# Tuning a minibinder against a Bacillales DUF4183 protein

The surface this binder covers is mostly β-sheet: an exposed strand available for backbone pairing, the turn leading into it, and a neighbouring patch of aromatic and aliphatic side chains. It belongs to a DUF4183 domain-containing protein from Bacillales.

Target sequence: MAGVKTLINTTTATLQITLYARAGSNPVNQGPALNVTLLPNQTLTVQYGSDANPFLNGIAVFTIANNDLYSKVQFVLARGSELDNVLNNNNVLVISKVLTDYLITGVVSPFFPS

Starting minibinder, 83 residues: DVTTIEATVELLKDKPDGKGEVEVPITVTVEVDRATRTVKVRFKPDELTDASIARNLDKIFAFVKGLLPPGFRLAEPPKNYPN

The predicted pose of the binder on its target:
């Protein structure tokens, strides 16, 4: 079974989110990307990767709002790293805005698919 | 290890009278964090609208790619960014 993640956009901006799958078990090997649009306050559950490649290896957040472009991409550096744990040990990713930055928080919730 | 790069790219903006275009200098801020393998790109507010910024995404991202250290990359910009 491919990976499953629930994305929650708690911001007032429309966000373009990219989920990068890992090819195999080693973060150096990048898999395919899934592009997702999250409207303000939208929750979506998406599938990524494949049965063989069910892990995330990176995430990107992109938006243009109020004449301001924001683009951030983060890739997993190593298995067990902070980003690896956020992306792969949580069934929910919450995107929030603090000042001028967009932050990604991992949450484990029994209310959503694992 | 955070490196911040500020650079200026010239983009085309339609003139208000509809007669041609003018070059507008746009400052792009790129932040590279080697410890977390993060690349962040920001514009400051400028004379461009959201739609104009969206039309110039390929130029902006091509410019920024040339500023990155080896081994770092950007996400592909959205191809059909909604208005």
């Amino acid at each position: 079974m491919a990976g499953v993640k629930t994305l929650i956009n708690t911001t007032t901006a429309t966000l373009q989110i990219t989920l990068y799958a890992r090819a195999g078990s080693n973060p150096v090997n990048q898999g395919p990307a899934l592009n997702v649009t999250l409207l303000p306050n939208q929750t979506l559950t998406v599938q990524y990767g494949s049965d063989a490649n069910p892990f995330l290896n990176g995430i990107a957040v992109f938006t243009i709002a109020n004449n301001d472009l924001y683009s951030k991409v983060q890739f997993v550096l190593a298995r067990g790293s902070e980003l690896d744990n956020v992306l792969n040990n949580n069934n929910v990713l919450v995107i929030s805005k603090v000042l001028t930055d967009y932050l990604i928080t991992g949450v484990v919730s029994p209310f959503f698919p694992s | 290890d955070v490196t911040t790069i500020e650079a200026t790219v010239e983009l085309l903006k339609d003139k208000p009278d509809g007669k041609g275009e003018v070059e507008v200098p746009i400052t792009v801020t790129v932040e590279v964090d080697r410890a977390t393998r993060t690349v962040k790109v920001r514009f400051k507010p400028d004379e461009l609208t959201d739609a104009s910024i969206a039309r110039n995404l390929d130029k902006i991202f091509a410019f920024v790619k040339g500023l990155l250290p080896p081994g770092f990359r950007l996400a592909e910009p959205p191809k059909n960014y909604p208005n």

Every structure and every verdict on binding here comes from computation, with no experimental measurement behind it.

At the start, the binder's third strand and the residue just after it pair with target residues L69 to F75. Its helix lies over target F62, I64 and the turn around N67, and its C-terminal loop reaches across the sheet. Each variant is made from the baseline, meaning the best design so far, and compared with it. Edited positions always belong to the binder.

## The rim and the target's turn

R73->K is predicted to be neutral, so the baseline keeps arginine. In the binder's C-terminal loop, R73 only grazes target Q30, V73 and F75, and lysine grazes V73 alone. The charge is conserved, and there is apparently little contact to lose.

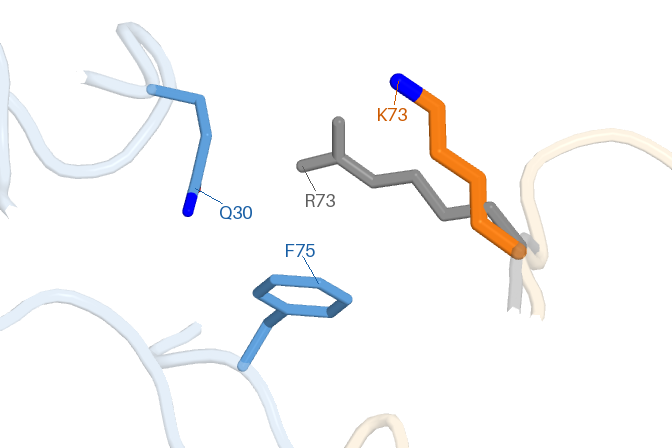
R73->K near target Q30 and F75, with the old side chain gray, the new one orange and target residues blue. These views use one predicted model apiece and draw its polar contacts as dashes; the text follows the consensus of the predictions, so the two can differ.

With D50->L, the modelled interface deteriorates, and aspartate stays. This helix residue rests against target I64 and A65 and hydrogen-bonds to the backbone of N66 and N67. Leucine keeps only the I64 contact, while binder I53 loses target L69. The turn seems to need a polar partner for its backbone, and a new salt bridge from binder R42 to target D101 does not compensate.

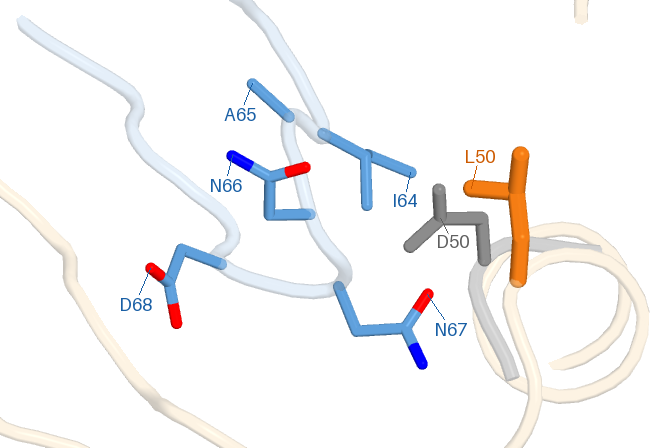
D50->L beside target I64, A65, N66, N67 and D68.

## The paired strand and the sheet beside it

K40->Q brings a large predicted gain and becomes the baseline. On the third strand, lysine lies against target Y70 and K72 and forms a salt bridge with D101. Glutamine instead contacts Y70 and T100, hydrogen-bonding to D68 and to both the side chain and backbone of T100.

The strand pairing also shifts: binder V39 trades target V73 for S71, and binder V41 pairs with target L69. A shorter amide that both donates and accepts hydrogen bonds may suit this spot better than a positive charge.

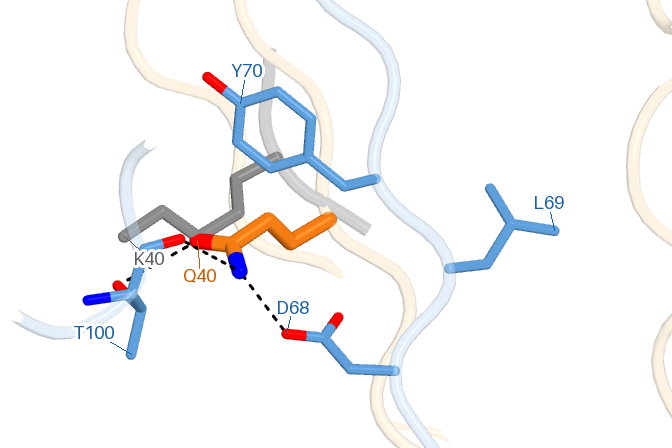
K40->Q with target D68, L69, Y70 and T100, the old binder overlaid on the new pose.

R37->N/Q40->K is far less likely to bind, by the model, and is dropped. Strand residue 37 exchanges backbone pairing with target V73 and contact with Q74 for a hydrogen bond to the F75 backbone and contact with L77. Binder K40 regains target D101, and the earlier pairing returns. Undoing the previous edit could account for much of the loss, leaving asparagine's share unknown.

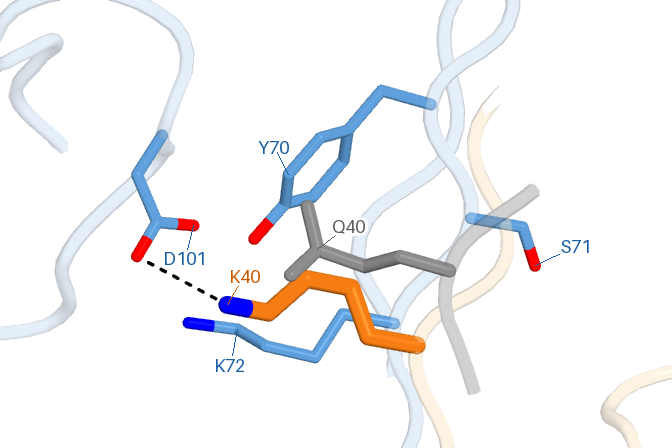
Q40->K with target Y70, S71, K72 and D101, the old binder overlaid on the new pose.

F43->V/P45->T leaves the modelled interface about as good as before, and neither edit is kept. In the loop after the strand, F43 touches and pairs with target N67, whereas valine does both with L69. Threonine has the backbone NH that proline lacks, and it pairs with target N67, which proline only brushed. Binder V39 loses its bond to target S71, so gains and losses may cancel.

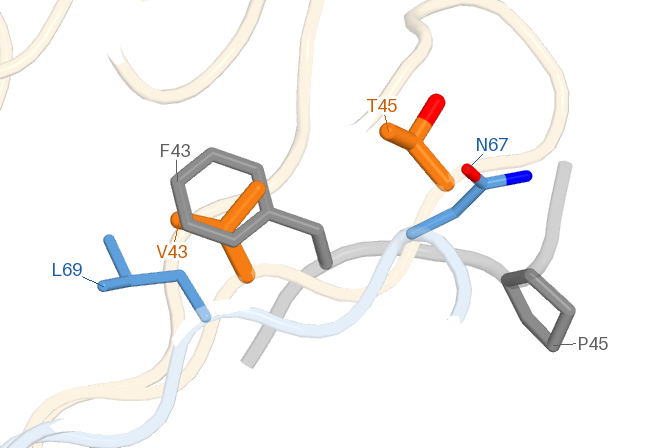
F43->V/P45->T with target N67 and L69, the old binder overlaid on the new pose.

With T38->Q/A75->Y, the modelled interface improves, and both edits enter the baseline. Strand residue 38 moves from target Y70 and K72 to K72 and Q74. In the C-terminal loop, alanine touches target F62 and bonds to S71 through its backbone. Tyrosine spreads over T18, A60, F62 and V73 and hydrogen-bonds to T18, a plausible match for a ring with a polar tip.

The pose shifts too. Binder T36 now pairs with target F75 and touches Q74 and L83, while binder Q40 loses its bond to the target T100 backbone. This variant alone cannot divide the credit between its edits.

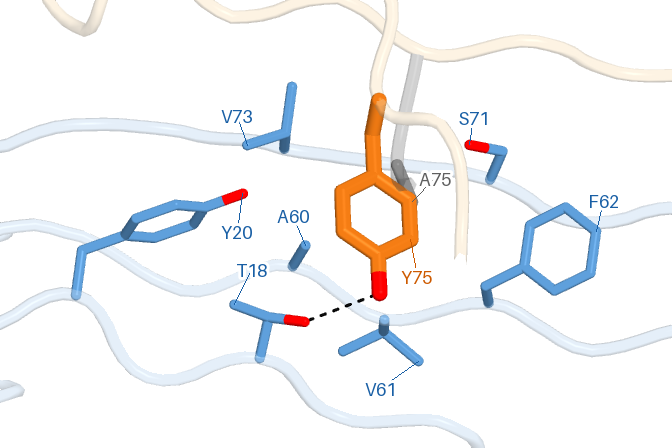
A75->Y among target T18, Y20, A60, F62 and V73.

R37->K/E47->K is predicted to be strongly deleterious and is discarded. Arginine lies against target F75 and L77, whereas lysine reaches only L77. Loop residue 47 loses a faint contact with target N67, and the new contacts of binder T36 disappear. Arginine's flat guanidinium may suit an aromatic neighbour better, although the charge reversal at 47 could also contribute.

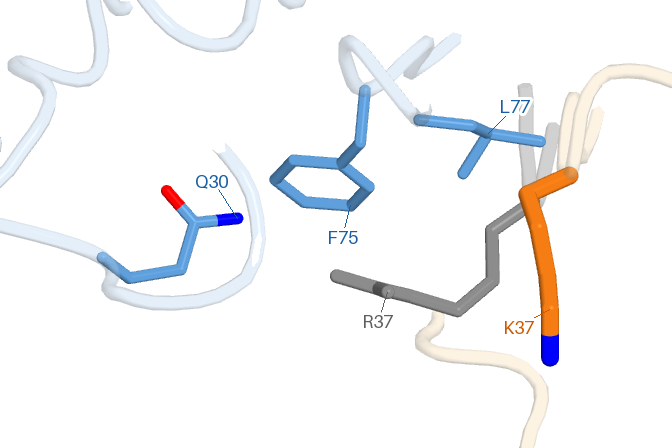
R37->K near target Q30, F75 and L77.

## The C-terminal loop on the sheet face

Y75->I produces a large predicted loss, so tyrosine stays. Isoleucine keeps target V73 and makes a backbone bond to S71, but gives up T18, A60 and F62. Binder T36 again loses its hold. Because Q38 is still present, this isolates a role for Y75 in the baseline, and it suggests that hydrophobicity alone cannot replace the ring's reach and hydroxyl.

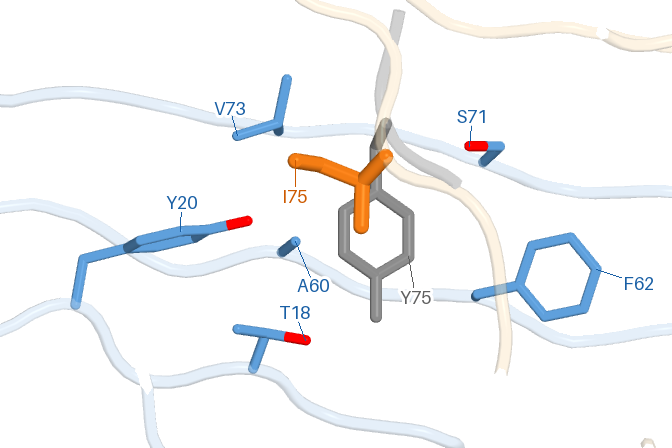
Y75->I against target T18, A60, F62, S71 and V73.

Y75->D makes the binder much less likely to bind, by the model, and is also rejected. Of tyrosine's target partners, aspartate retains only V73, and binder T36 disengages. A short, charged group is probably a poor match for this largely nonpolar patch. Like isoleucine, it fails to span the surface out to target T18.

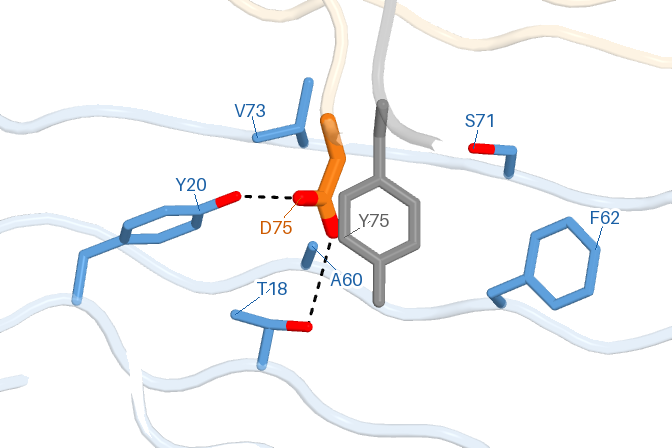
Y75->D against target T18, A60, F62, S71 and V73.

For E6->N/Y81->F, the prediction is essentially unchanged, as is the baseline. Position 6, on the first strand, has no stable target contact with either residue. Y81 touches target Q16, F62, T63 and I64 and hydrogen-bonds to the I64 backbone. Phenylalanine, lacking the hydroxyl, settles on Q16, I17, N35, V36 and T37, and binder P82 gains a backbone bond to target T37. This alternative seat may offset the lost one.

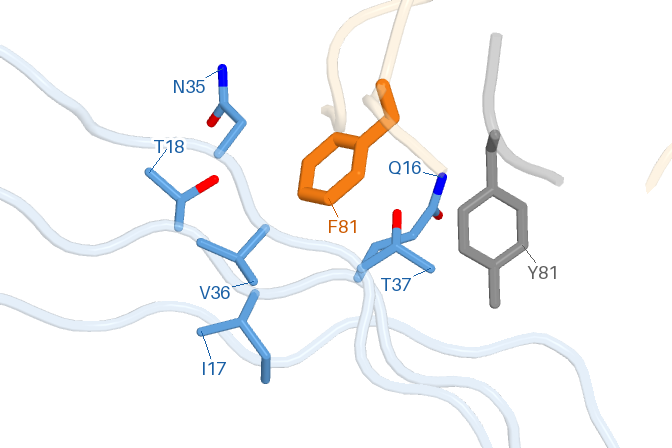
Y81->F with target Q16, I17, N35, V36 and T37, the old binder overlaid on the new pose.

## The strand and its link to the helix

The modelled interface deteriorates sharply with V41->Q, so valine remains. Both residues pair with the backbone of target S71, and glutamine adds a side-chain bond to S71 and contact with L69. At the far end of the strand, however, binder T36 loses its contacts. Fitting a longer polar side chain here may disturb the strand's placement by more than the local additions repay.

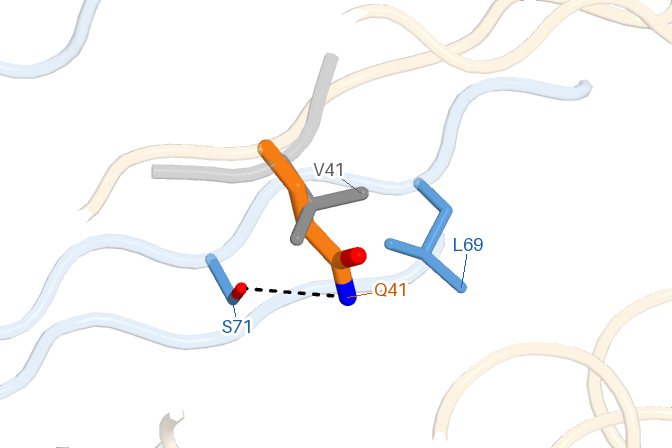
V41->Q beside target L69 and S71.

P45->Y is a large predicted loss and is not carried forward. Proline simply rests on target D68. Tyrosine contacts N67 and D68 and makes hydrogen bonds involving the backbones of both, yet binder T36 lets go of target Q74, F75 and L83. Proline's rigidity is an incomplete explanation, since threonine is tolerated in an earlier double edit. The ring's bulk may be the problem in this pose.

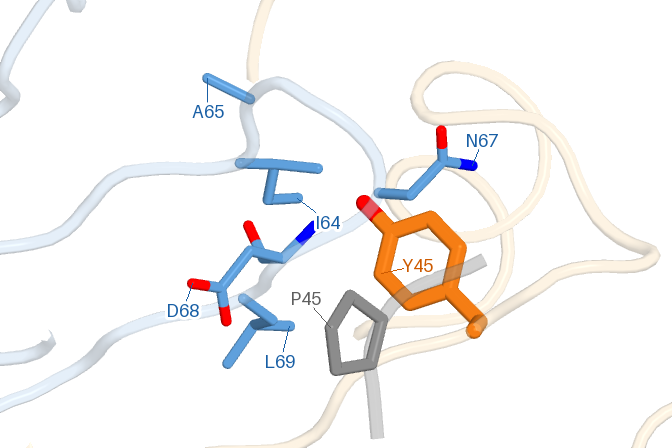
P45->Y with target N67, D68 and L69, the old binder overlaid on the new pose.

E47->N/A54->G is predicted to be deleterious, and the baseline stands. Residue 47 loses its glancing contact with target N67, while helix residue 54 only skims target I64 before and after. Binder R37 loses target F75, and binder D50 loses its backbone bond to target N67. Glycine may loosen the helix, but the edited residues' own contacts explain little.

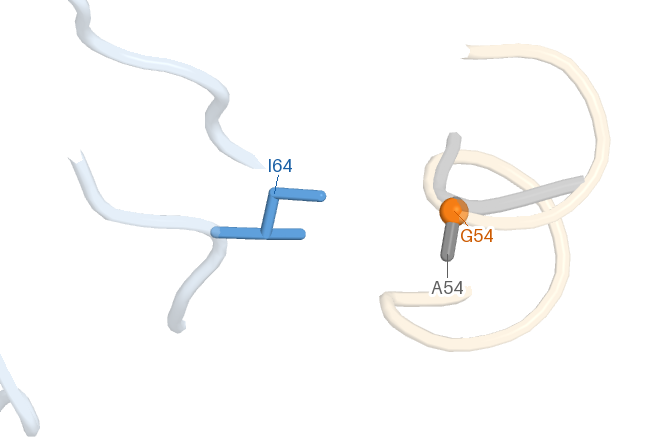
A54->G near target I64.

R37->Q is less likely to bind, by the model, so arginine is retained. Glutamine keeps target L77 but loses F75, as lysine did. Contact with target L69 also passes from binder I53 to L57. This single edit supports the idea that arginine's length and flat end are useful against the target's F75 ring.

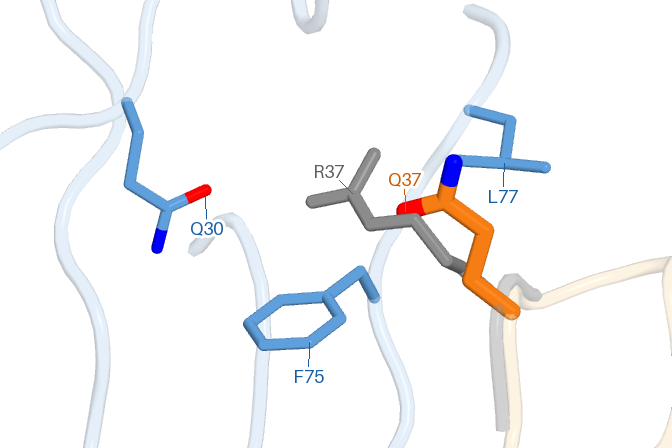
R37->Q near target Q30, F75 and L77.

## The hydrophobic patch and its borders

E47->H/Y81->I gives a predicted loss and is set aside. Neither new residue holds a stable contact with the target. Position 47 had little to give up, but 81 loses target Q16, F62, T63 and I64, along with the bond to the I64 backbone. Unlike phenylalanine, isoleucine finds no other seat. That is the likelier cause, though the two edits are not separated.

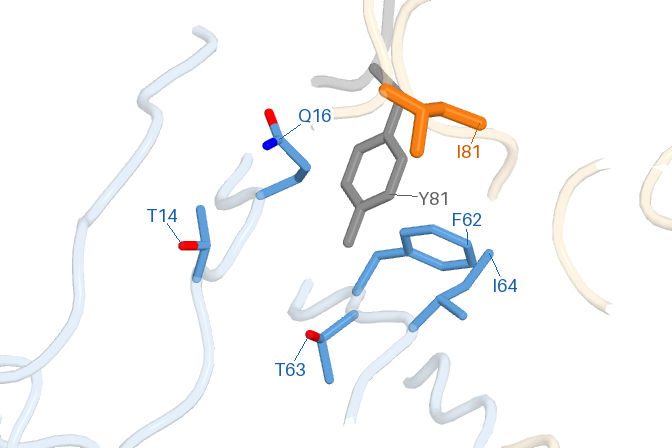
Y81->I with target T14, Q16, F62, T63 and I64.

R42->N/P77->I is far less likely to bind, by the model, and is dropped. In the baseline, strand residue R42 lies along target Y70 and hydrogen-bonds to T100, while loop residue P77 touches target F62. The variant cannot be placed reliably on the target, so there are no new contacts to interpret. Lost reach at 42 and a changed loop shape at 77 are both possible causes.

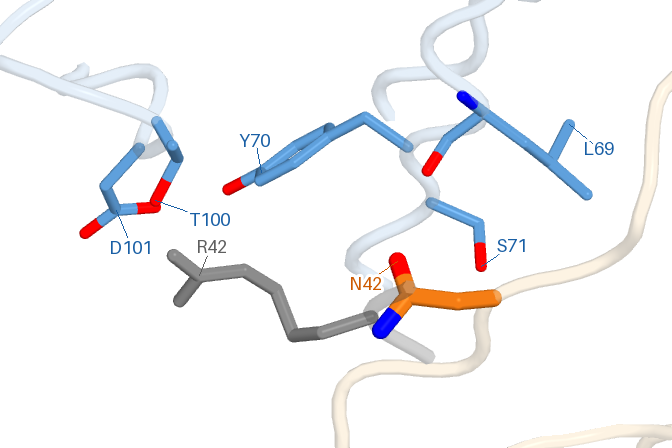
R42->N with target L69, Y70, S71, T100 and D101.

L57->A is predicted to be strongly deleterious, and leucine stays. From the helix, leucine covers target F62 and I64, but alanine reaches neither. Binder D50 also loses its backbone bond to target N67, and binder Y81 its bond to target I64. Shortening this side chain probably leaves a gap in the hydrophobic packing that unsettles nearby contacts.

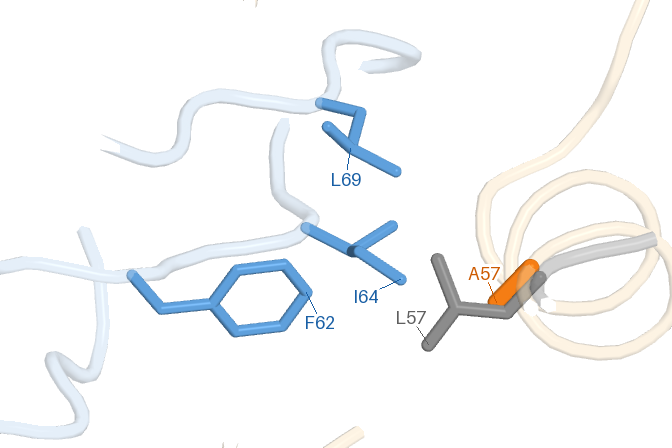
L57->A facing target F62, I64 and L69.

With Y75->P/Y81->L, the modelled interface deteriorates greatly, so both tyrosines remain. Proline retains target A60 and V73 but loses T18 and F62. Leucine retains target Q16 and F62 but loses T63 and I64. Both hydroxyl bonds vanish, as do the contacts of binder T36. The result fits the other replacements of Y75, although leucine's share is unresolved.

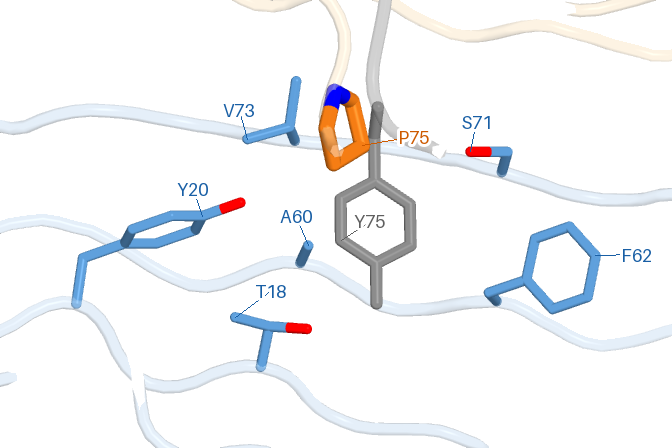
Y75->P against target T18, A60, F62, S71 and V73.

F43->W/I53->K brings a large predicted loss and is not adopted. Binder F43 sits on target L69, and helix residue I53 fits against target I64, N67, D68 and L69. No trustworthy bound arrangement emerges for the variant, so its contacts cannot explain the result. Tryptophan might crowd the loop, or lysine might put a charge among nonpolar side chains.

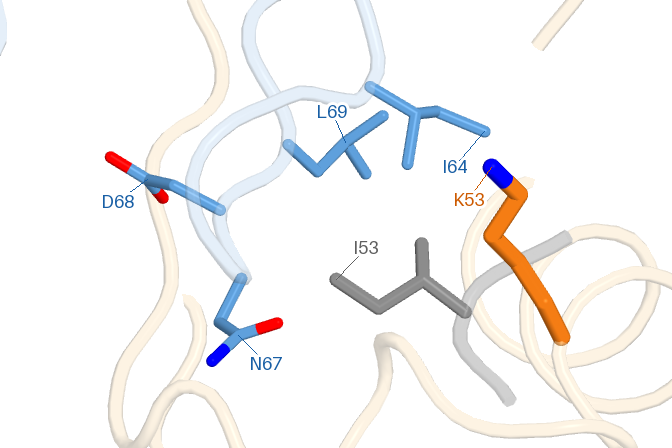
I53->K with target I64, N67, D68 and L69, the variant overlaid on the earlier design's pose.

## What this surface wants from a binder

The best design overall carries T38->Q/K40->Q/A75->Y. By the model, it is far more likely to bind than the start, and its interface is predicted with confidence.

Final sequence: DVTTIEATVELLKDKPDGKGEVEVPITVTVEVDRATRQVQVRFKPDELTDASIARNLDKIFAFVKGLLPPGFRLYEPPKNYPN

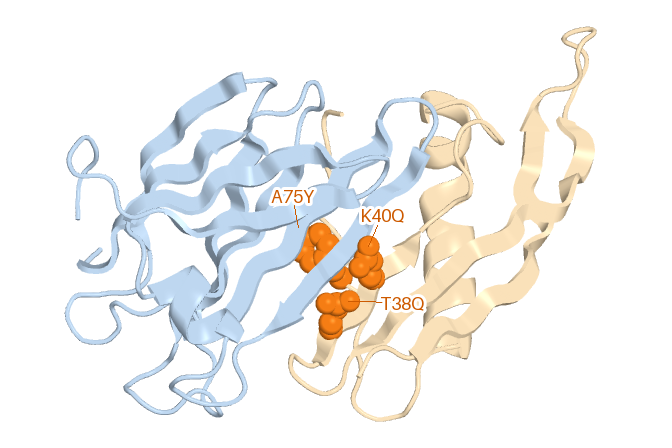
The final complex, with the target pale blue, the binder pale orange and side chains that differ from the start as orange spheres.

The predictions favor extended backbone pairing, with binder T36, V39, V41 and D46 meeting target F75, V73, S71 and N67, respectively. Along the binder strand, they favor arginine at 37, valine over glutamine at 41, and glutamine over lysine at 40. Q40 ends up against target Y70 and K72, so its earlier hydrogen bonds may not be the whole reason for its advantage. Binder Q38 and R42 also contact the target, but neither is tested alone.

On the binder helix, the predictions favor a hydrogen-bond acceptor at 50 for the target's turn and a substantial hydrophobic side chain at 57 for target F62 and I64. In the C-terminal loop, they favor tyrosine at 75, spanning target T18, A60, F62 and V73, and, more tentatively, an aromatic ring at 81.

They argue against shrinking these anchors, replacing binder D50 with a nonpolar residue, or putting tyrosine at 45. Extra local hydrogen bonds can accompany a large predicted loss, and several such losses coincide with binder T36 leaving the target, so the favored side chains are those that fit their own site while keeping the whole strand seated.